The antibody Fv studied here covers a mixed surface of the Legionella UPF0235 protein Lspi_0812. The site takes in loops rich in lysine and arginine, a helix that displays tyrosine and leucine, and the C-terminal stretch of the modelled sequence. The light chain mainly meets the basic loops and the helix, while the heavy chain lies mostly along the C-terminal stretch.

Target sequence: MPDTINYSISVPKVSYQPWLERFPDYLQLTLRVKPASRVNALFIDNANRLQLTLKAKPQDGKANKMLIVYLAKLLRLTQKQVIITAGLQARDKKVRLLVPGVMQEALVNALYECILIQSP

Starting design: VH: QVQLQQSGPRLVRPSQTLSLTCAISGDSITRRGVSWSWIRQSPSRGLEWLGRTKVGSYQRNDYAVSVKSRITVNPDTSRNQFTLQLNSVTPEDTALYYCARVTVRGSELSFVFDYWGQGTLVTVSS VL: QSALTQPASVSGSPGQSITISCTGTSSDIEEIYVDSWYQQHPDKAPKVLLYEDNKRISGVSSRFSGSKSGNTASLTISGLQAEDQADYHCSSSSSPFDWVFGGGTKLTVL

The predicted pose of the binder on its target:
């Protein structure tokens, strides 16, 4: 059975996000990646950077593979729609989410719903 | 004080749909930073997470692979409750079913089931 | 078959300390780490004791402590009391939608 994301008619007003760029055929994320973590999770840190923790160890491309698998699962995309375009060996990575323009706002909303908020 | 109160039938025939309700008091189903889960417990499999719903500007549901083809979790914000539906049940679905609230805690992002319903023993039998 | 392995039972006498272990699986890609412990008395729902290895939920006695070595976590109950007789479950979460529980350990207070 497919997982579906329910969308509302109202679309949240989008504020500036330094980690998000929009292009005609894709969205681009700037991710700060922390491998060898206890959990796969997406959150925004105190410097307003989009952080991705990954359980995978950093060596042999394992973290990059898990990044693709996890983001594809999280955003209900195929793995081929998730491409690391820069920073394969760096803490900050550029990741493209290949989606047509008409679907981009829905994907941004889904992304915001996946960002974790800690309990006070 | 947050409380989760469960209700629903305790006997279900094979091939039918198991349906349970979890009513929330002392909190809102739409509270930011939390989600709402169903978990079951049986002697053979112990505790088993089944699925969750998170209700914010959008609703997001996620389900365990083992039941993904048969499960639906439905929030009802007007009644401050959420339901479990498990289709096409077999005797292997006989278990004690719990609803629970999930919060994220700590710097390592622990997911904690901090409030649980009282449990409902559901028997699947002819 | 759980990815978290616990002993089926442990026992201790009042006033003693006991330890319940929980071991996660390990692979070249990732390790399964225990991050939480739950107590369950008969006919009751589980109650969270610890998260993030050793952090106690508010109201949990300091007699309950946690530690870890590699992918093995330990719950220690010091000053054992009759009311500690219960089932104890470890858990791990790899993501917001990926939970596993250990098989549970029955603690008997003799």
């Amino acid at each position: 059975m497919p997982d579906t994301i329910n969308y509302s008619i109202s679309v949240p007003k989008v504020s500036y996000q330094p980690w998000l760029e929009r292009f005609p055929d894709y969205l681009q994320l700037t991710l700060r990646v922390k491998p060898a973590s206890r959990v796969n999770a997406l959150f925004i840190d105190n410097a307003n950077r989009l952080q991705l923790t990954l359980k995978a160890k950093p060596q042999d491309g394992k973290a990059n593979k898990m990044l693709i698998v996890y983001l594809a699962k999280l955003l209900r995309l195929t793995q081929k729609q998730v491409i690391i375009t820069a920073g394969l060996q760096a803490r900050d990575k550029k990741v493209r989410l290949l989606v047509p323009g008409v679907m981009q706002e829905a994907l941004v909303n889904a992304l915001y719903e996946c960002i974790l908020i800690q309990s006070p | 004080q947050v409380q989760l109160q469960q209700s629903g039938p305790r006997l279900v025939r094979p091939s039918q749909t198991l349906s349970l309700t979890c009513a929330i008091s002392g909190d809102s189903i739409t509270r930011r930073g939390v989600s709402w889960s169903w978990i079951r417990q049986s002697p053979s499999r112990g505790l088993e997470w089944l699925g969750r719903t998170k209700v914010g500007s959008y609703q997001r549901n996620d389900y365990a692979v083992s039941v993904k083809s048969r499960i639906t979790v439905n929030p009802d914000t007007s009644r401050n409750q959420f339901t479990l539906q498990l289709n096409s049940v077999t005797p292997e679905d006989t278990a004690l079913y719990y609803c629970a609230r999930v919060t994220v805690r700590g710097s390592e992002l622990s997911f904690v089931f901090d409030y649980w319903g009282q449990g409902t023993l559901v028997t699947v039998s002819s | 078959q759980s990815a978290l392995t616990q002993p089926a039972s442990v026992s201790g006498s009042p006033g003693q300390s006991i330890t319940i272990s929980c071991t996660g699986t390990s692979s070249d890609i990732e390790e399964i780490y225990v991050d939480s412990w739950y107590q369950q008395h008969p006919d009751k729902a589980p109650k969270v004791l610890l998260y993030e290895d050793n952090k106690r939920i508010s109201g949990v006695s300091s007699r309950f402590s946690g530690s870890k070595s590699g992918n093995t976590a330990s719950l220690t109950i010091s000053g054992l009391q009759a009311e500690d007789q219960a089932d104890y479950h470890c858990s791990s979460s790899s993501s917001p939608f990926d939970w596993v529980f250990g098989g549970g350990t029955k603690l008997t207070v003799l």

All structures and outcomes are computed, so statements about binding describe predicted interface quality and rest on no experiment. Binder residues carry H: or L: for the heavy or light chain, and target residues have no prefix. Numbering runs sequentially along each chain and follows no antibody scheme. Each variant is made from the baseline, the best design so far, and compared with it.

H:Ser57Met changes a CDR-H2 residue whose backbone hydrogen-bonds to Glu113. The variant is predicted to bind about as well as the baseline and is not kept. Methionine makes the same bond and adds no contact, as is reasonable for an interaction that uses the main chain.

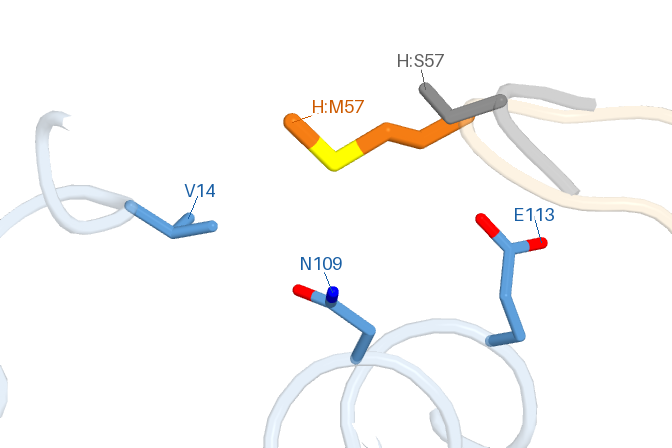
H:Ser57Met is shown with Val14, Asn109 and Glu113, with the old side chain gray, the new one orange and target residues blue. In every panel, a dashed line is a polar contact in that particular model; the text follows the consensus of the predictions, so the two can differ.

H:Ser57Tyr puts an aromatic ring on the same backbone link to Glu113. Predicted binding is essentially unchanged, and serine stays. Tyrosine keeps the hydrogen bond and rests against Ser10 and Glu113, but this extra contact appears to be worth little.

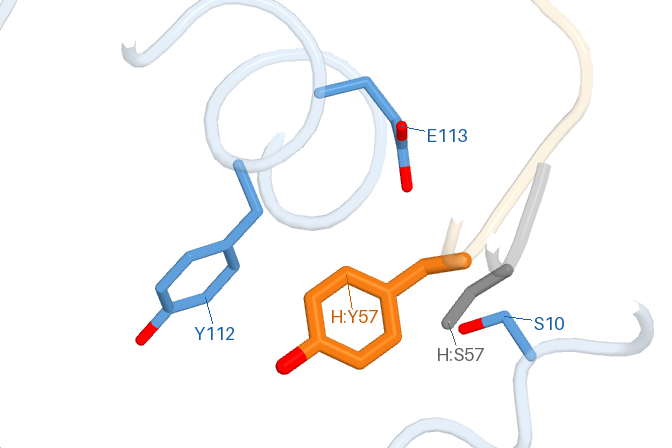
H:Ser57Tyr is shown with Ser10, Tyr112 and Glu113.

H:Arg60Phe replaces a CDR-H2 arginine that hydrogen-bonds to the backbone of Leu74 while lying near the like-charged Arg76. The substitution is expected to hurt and is dropped. The ring lies against Glu113 and the binder shifts, losing the H:Lys54 salt bridge and H:Ser57 hydrogen bond to Glu113, along with the contact between H:Tyr58 and Asn109. The arginine's hydrogen bond probably outweighs any repulsion from Arg76.

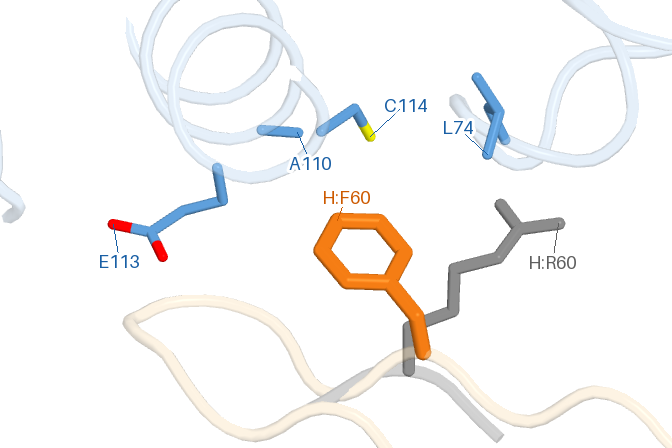
H:Arg60Phe is shown with Leu74, Ala110, Glu113 and Cys114, with the old binder overlaid on the new pose.

H:Arg60Tyr exchanges that same donor to Leu74 for a ring bearing a hydroxyl. This is a far poorer predicted binder, so arginine remains. The complex cannot be modelled reliably, which leaves the new contacts unknown. Tyrosine may be unable to reproduce the reach and bonding geometry of arginine.

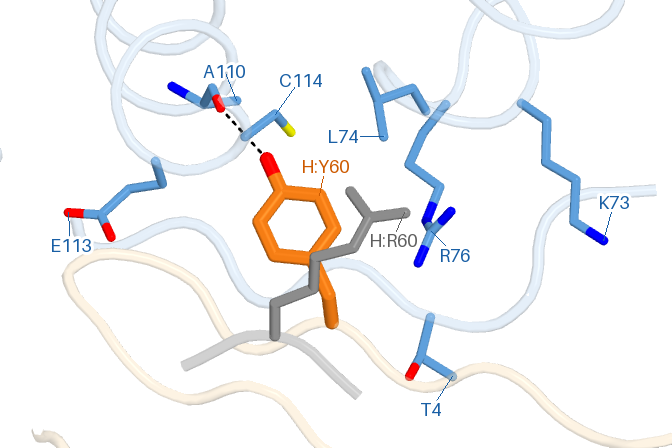
H:Arg60Tyr is shown with target residues including Lys73, Leu74, Arg76 and Glu113.

L:Ser94Gln lengthens a CDR-L3 residue that pairs backbone to backbone with Asn40 and both touches and hydrogen-bonds to Lys55. The variant is predicted to bind more tightly and becomes the baseline. Glutamine keeps the same interactions, while in CDR-L1 the L:Ser27 backbone gains a hydrogen bond to Lys57 and L:Glu31 settles against that lysine. The links from H:Lys54 and H:Ser57 to Glu113 are lost, as is the packing of H:Glu108 against Arg38. Better seating of the light chain may be responsible, though this exchange of contacts does not clearly explain the gain.

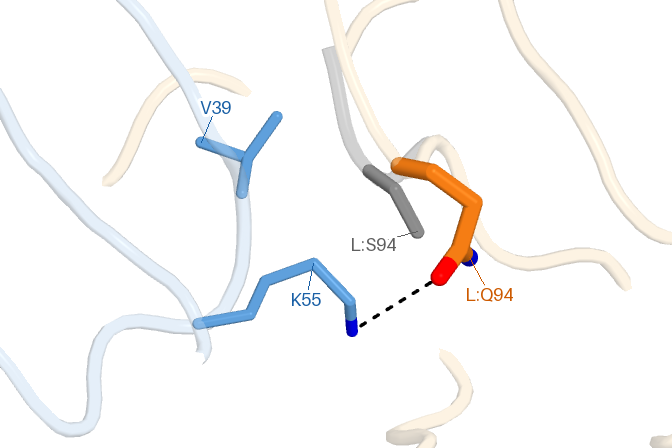
L:Ser94Gln is shown with Val39 and Lys55.

H:Arg60Asp reverses the charge of the arginine, which in this baseline bonds to the Leu74 backbone and also touches Cys114. It is predicted to weaken binding greatly and is discarded. No dependable binding arrangement emerges. Although an acid might seem to suit Arg76, aspartate is short and cannot donate the hydrogen bond, which again suggests that this bond matters more than the neighbouring charge.

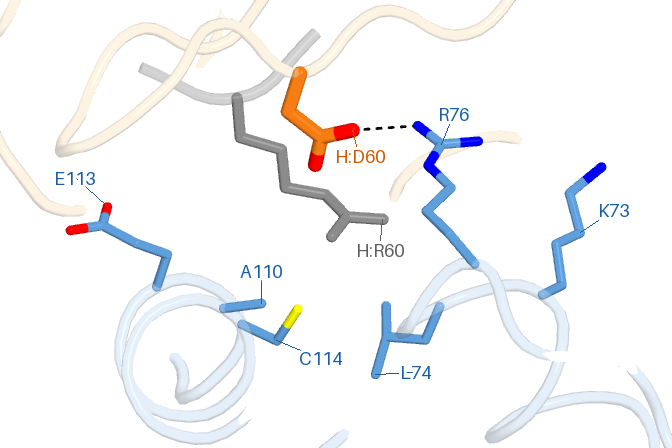
H:Arg60Asp is shown with target residues including Lys73, Leu74, Arg76 and Cys114.

L:Ile29Pro alters a CDR-L1 residue that shares a main-chain hydrogen bond with Lys57. The variant is predicted to bind much more weakly, and isoleucine stays. Proline only grazes Lys55, and the bond to Lys57 disappears, along with those from L:Ser27 to Lys57 and L:Asp28 to Lys62. Some heavy-chain contacts return without making up the loss. Proline lacks an amide hydrogen and restricts the backbone, so it probably disrupts the fit of the loop.

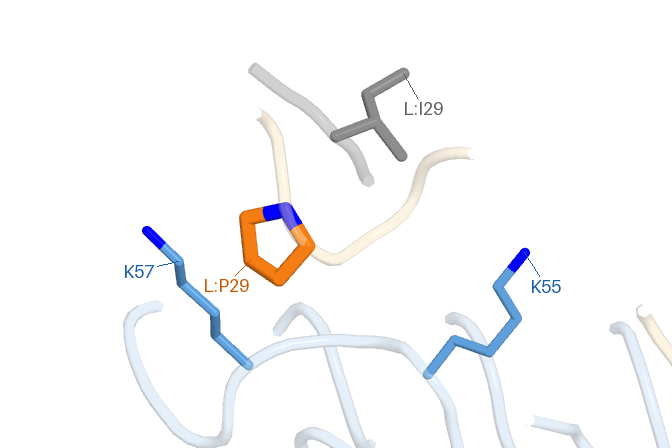
L:Ile29Pro is shown with Lys55 and Lys57, with the old binder overlaid on the new pose.

L:Pro96Glu replaces a CDR-L3 proline in only marginal contact with Asn40 and Tyr70. It is expected to help and is carried forward alongside L:Ser94Gln. Glutamate hydrogen-bonds to Tyr70, and H:Lys54 and H:Ser57 gain hydrogen bonds to Glu113, although L:Ser95 eases away from Tyr70. The likely benefit is that a nearly idle position now offers the tyrosine hydroxyl an acceptor.

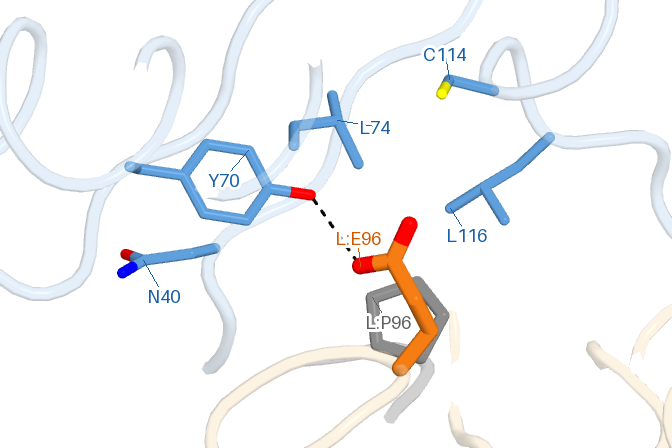
L:Pro96Glu is shown with Asn40, Tyr70, Leu74, Cys114 and Leu116.

H:Gly56Arg adds a long, positive side chain to CDR-H2, where glycine scarcely reaches Glu113. It is expected neither to help nor to hurt, and the baseline stands. Arginine leans on Glu113 without forming a salt bridge, while H:Ser57 loses its backbone bond to that residue. The effects may cancel.

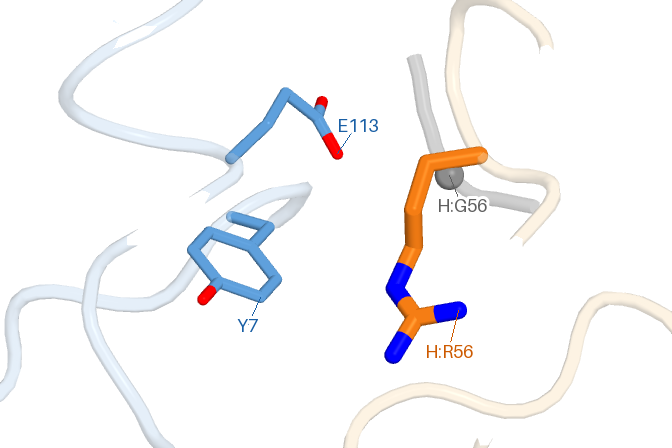
H:Gly56Arg is shown with Tyr7 and Glu113.

L:Ser95Tyr enlarges a CDR-L3 residue that lightly brushes Val39, Asn40 and Tyr70. The result is a much poorer predicted binder and is set aside. Tyrosine presses against Tyr70 and Lys73, and gains elsewhere include a salt bridge from L:Asp98 to Lys73. However, H:Arg60 loses a hydrogen bond to the Lys73 backbone, and L:Ser27 and L:Ile29 lose theirs to Lys57. Making room for the ring seems to cost more valuable interactions than it creates.

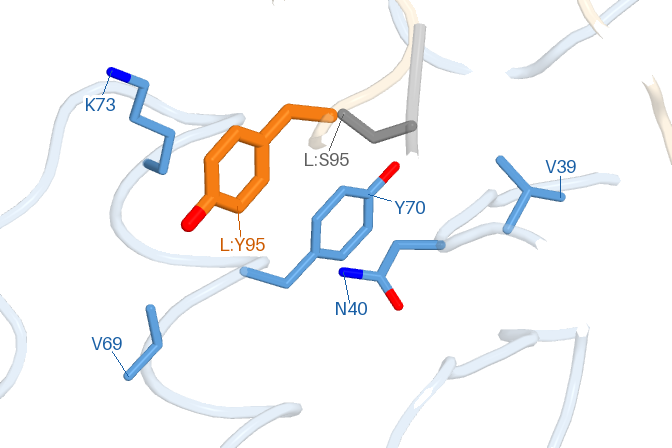
L:Ser95Tyr is shown with Val39, Asn40, Val69, Tyr70 and Lys73.

H:Arg32His shortens a CDR-H1 side chain lying against Tyr7 and Ile117. Predicted binding stays about level, and the substitution is not adopted. Histidine just skims Tyr7, and H:Val104 and H:Leu109 no longer pack against Gln118. These contacts apparently contribute little.

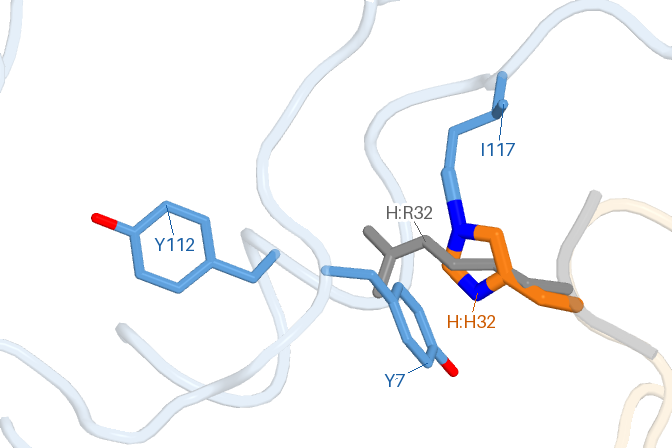
H:Arg32His is shown with Tyr7, Tyr112 and Ile117.

L:Asp28Glu extends a CDR-L1 acid whose backbone hydrogen-bonds to Lys62. The variant is a comparable predicted binder, so aspartate is retained. Glutamate preserves both the charge and the backbone bond, which probably makes the extra length unimportant.

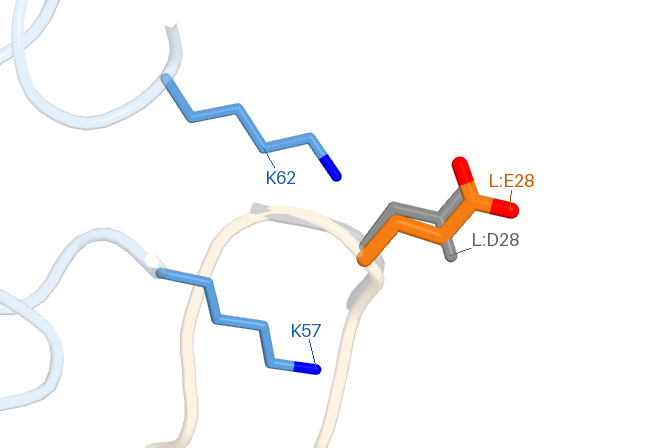
L:Asp28Glu is shown with Lys57 and Lys62.

L:Glu31Tyr replaces a CDR-L1 acid that forms a salt bridge with Lys57 and a backbone hydrogen bond to Lys55. It is predicted to weaken binding and is not kept. Tyrosine retains the bond to Lys55, but the salt bridge goes, as do the backbone bonds from L:Ser27 and L:Ile29 to Lys57 and from L:Asp28 to Lys62. The charge pair plausibly holds the loop against this basic patch.

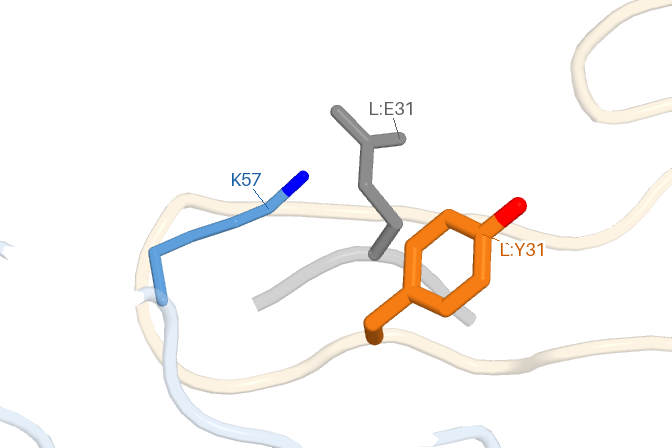
L:Glu31Tyr is shown with Lys57.

L:Ser95Gly removes the small side chain at the fringe of Val39, Asn40 and Tyr70. The variant is predicted to bind more weakly, leaving the baseline unchanged. Glycine has only faint contact with Val39, where H:Leu109 takes over from H:Phe111. The bonds from H:Arg60 to Lys73 and L:Ser27 to Lys57 are lost, as they are with tyrosine. Serine may support a loop shape that both added bulk and added flexibility disturb.

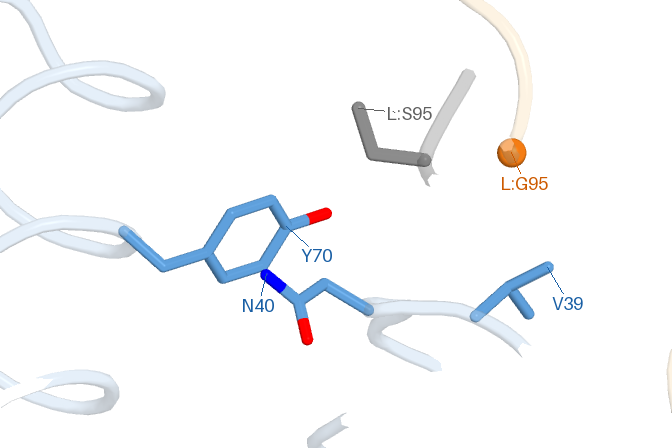
L:Ser95Gly is shown with Val39, Asn40 and Tyr70.

L:Phe97Trp enlarges the CDR-L3 ring that sits on Tyr70, Lys73 and Leu74. It is predicted to strengthen binding and joins the baseline. Tryptophan covers the same residues, while L:Ile29 gains contact with Lys62 and L:Glu96 with Leu116, and H:Ser57 loses its backbone bond to Glu113. The broader indole probably covers the nonpolar face of this helix more fully.

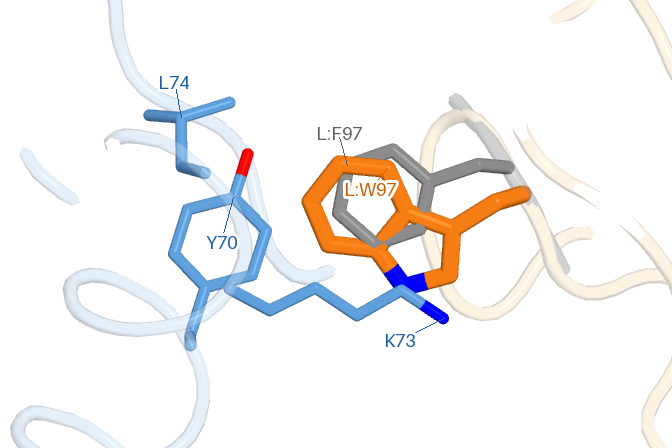
L:Phe97Trp is shown with Tyr70, Lys73 and Leu74.

H:Ser57Arg places a positive charge where serine now simply rests against Glu113. The variant is predicted to bind about as tightly as the baseline and is not taken forward. Arginine hydrogen-bonds to Asn109, touches Glu113 and restores the backbone bond to it, while H:Tyr58 regains contact with Asn109. As with tyrosine here, added contacts do not translate into a predicted gain.

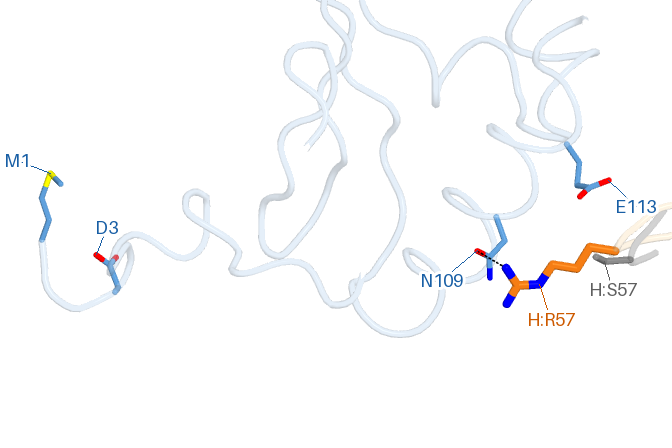
H:Ser57Arg is shown with Met1, Asp3, Asn109 and Glu113.

The best design overall is L:Ser94Gln + L:Pro96Glu + L:Phe97Trp, with all three substitutions in CDR-L3. It is a far better predicted binder than the starting design, and its interface is modelled with confidence.

Final design: VH: QVQLQQSGPRLVRPSQTLSLTCAISGDSITRRGVSWSWIRQSPSRGLEWLGRTKVGSYQRNDYAVSVKSRITVNPDTSRNQFTLQLNSVTPEDTALYYCARVTVRGSELSFVFDYWGQGTLVTVSS VL: QSALTQPASVSGSPGQSITISCTGTSSDIEEIYVDSWYQQHPDKAPKVLLYEDNKRISGVSSRFSGSKSGNTASLTISGLQAEDQADYHCSSSQSEWDWVFGGGTKLTVL

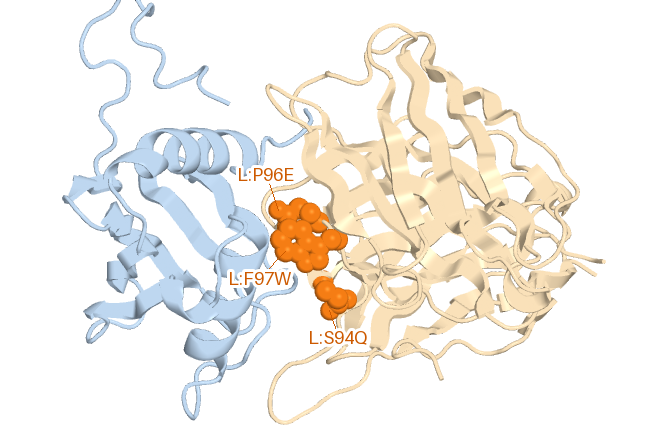
The whole final complex is shown with the target pale blue, the binder pale orange and the side chains that differ from the start as orange spheres.

Against this target, the predictions favor a CDR-L3 with glutamine at L:94 beside Asn40 and Lys55, glutamate at L:96 to hydrogen-bond with Tyr70, and a large aromatic at L:97 over Tyr70, Lys73 and Leu74. They also favor an acid at L:31 for Lys57, a CDR-L1 backbone free to bond with the basic patch, and arginine at H:60 to reach the Lys73 and Leu74 backbone despite nearby Arg76. In the final model, H:Glu108 and L:Asp53 pair with Arg38, and the nonpolar H:Val104, H:Leu109 and H:Phe111 cover Val39, Phe43 and the C-terminal tail, though no variant tests these positions.

The substitutions tried at H:32, H:56, H:57 and L:28 make little predicted difference, even when they add contacts. The changes to avoid, according to the predictions, are an aromatic or acidic residue at H:60, proline at L:29, loss of the acid at L:31, and either a bulky ring or glycine in place of serine at L:95.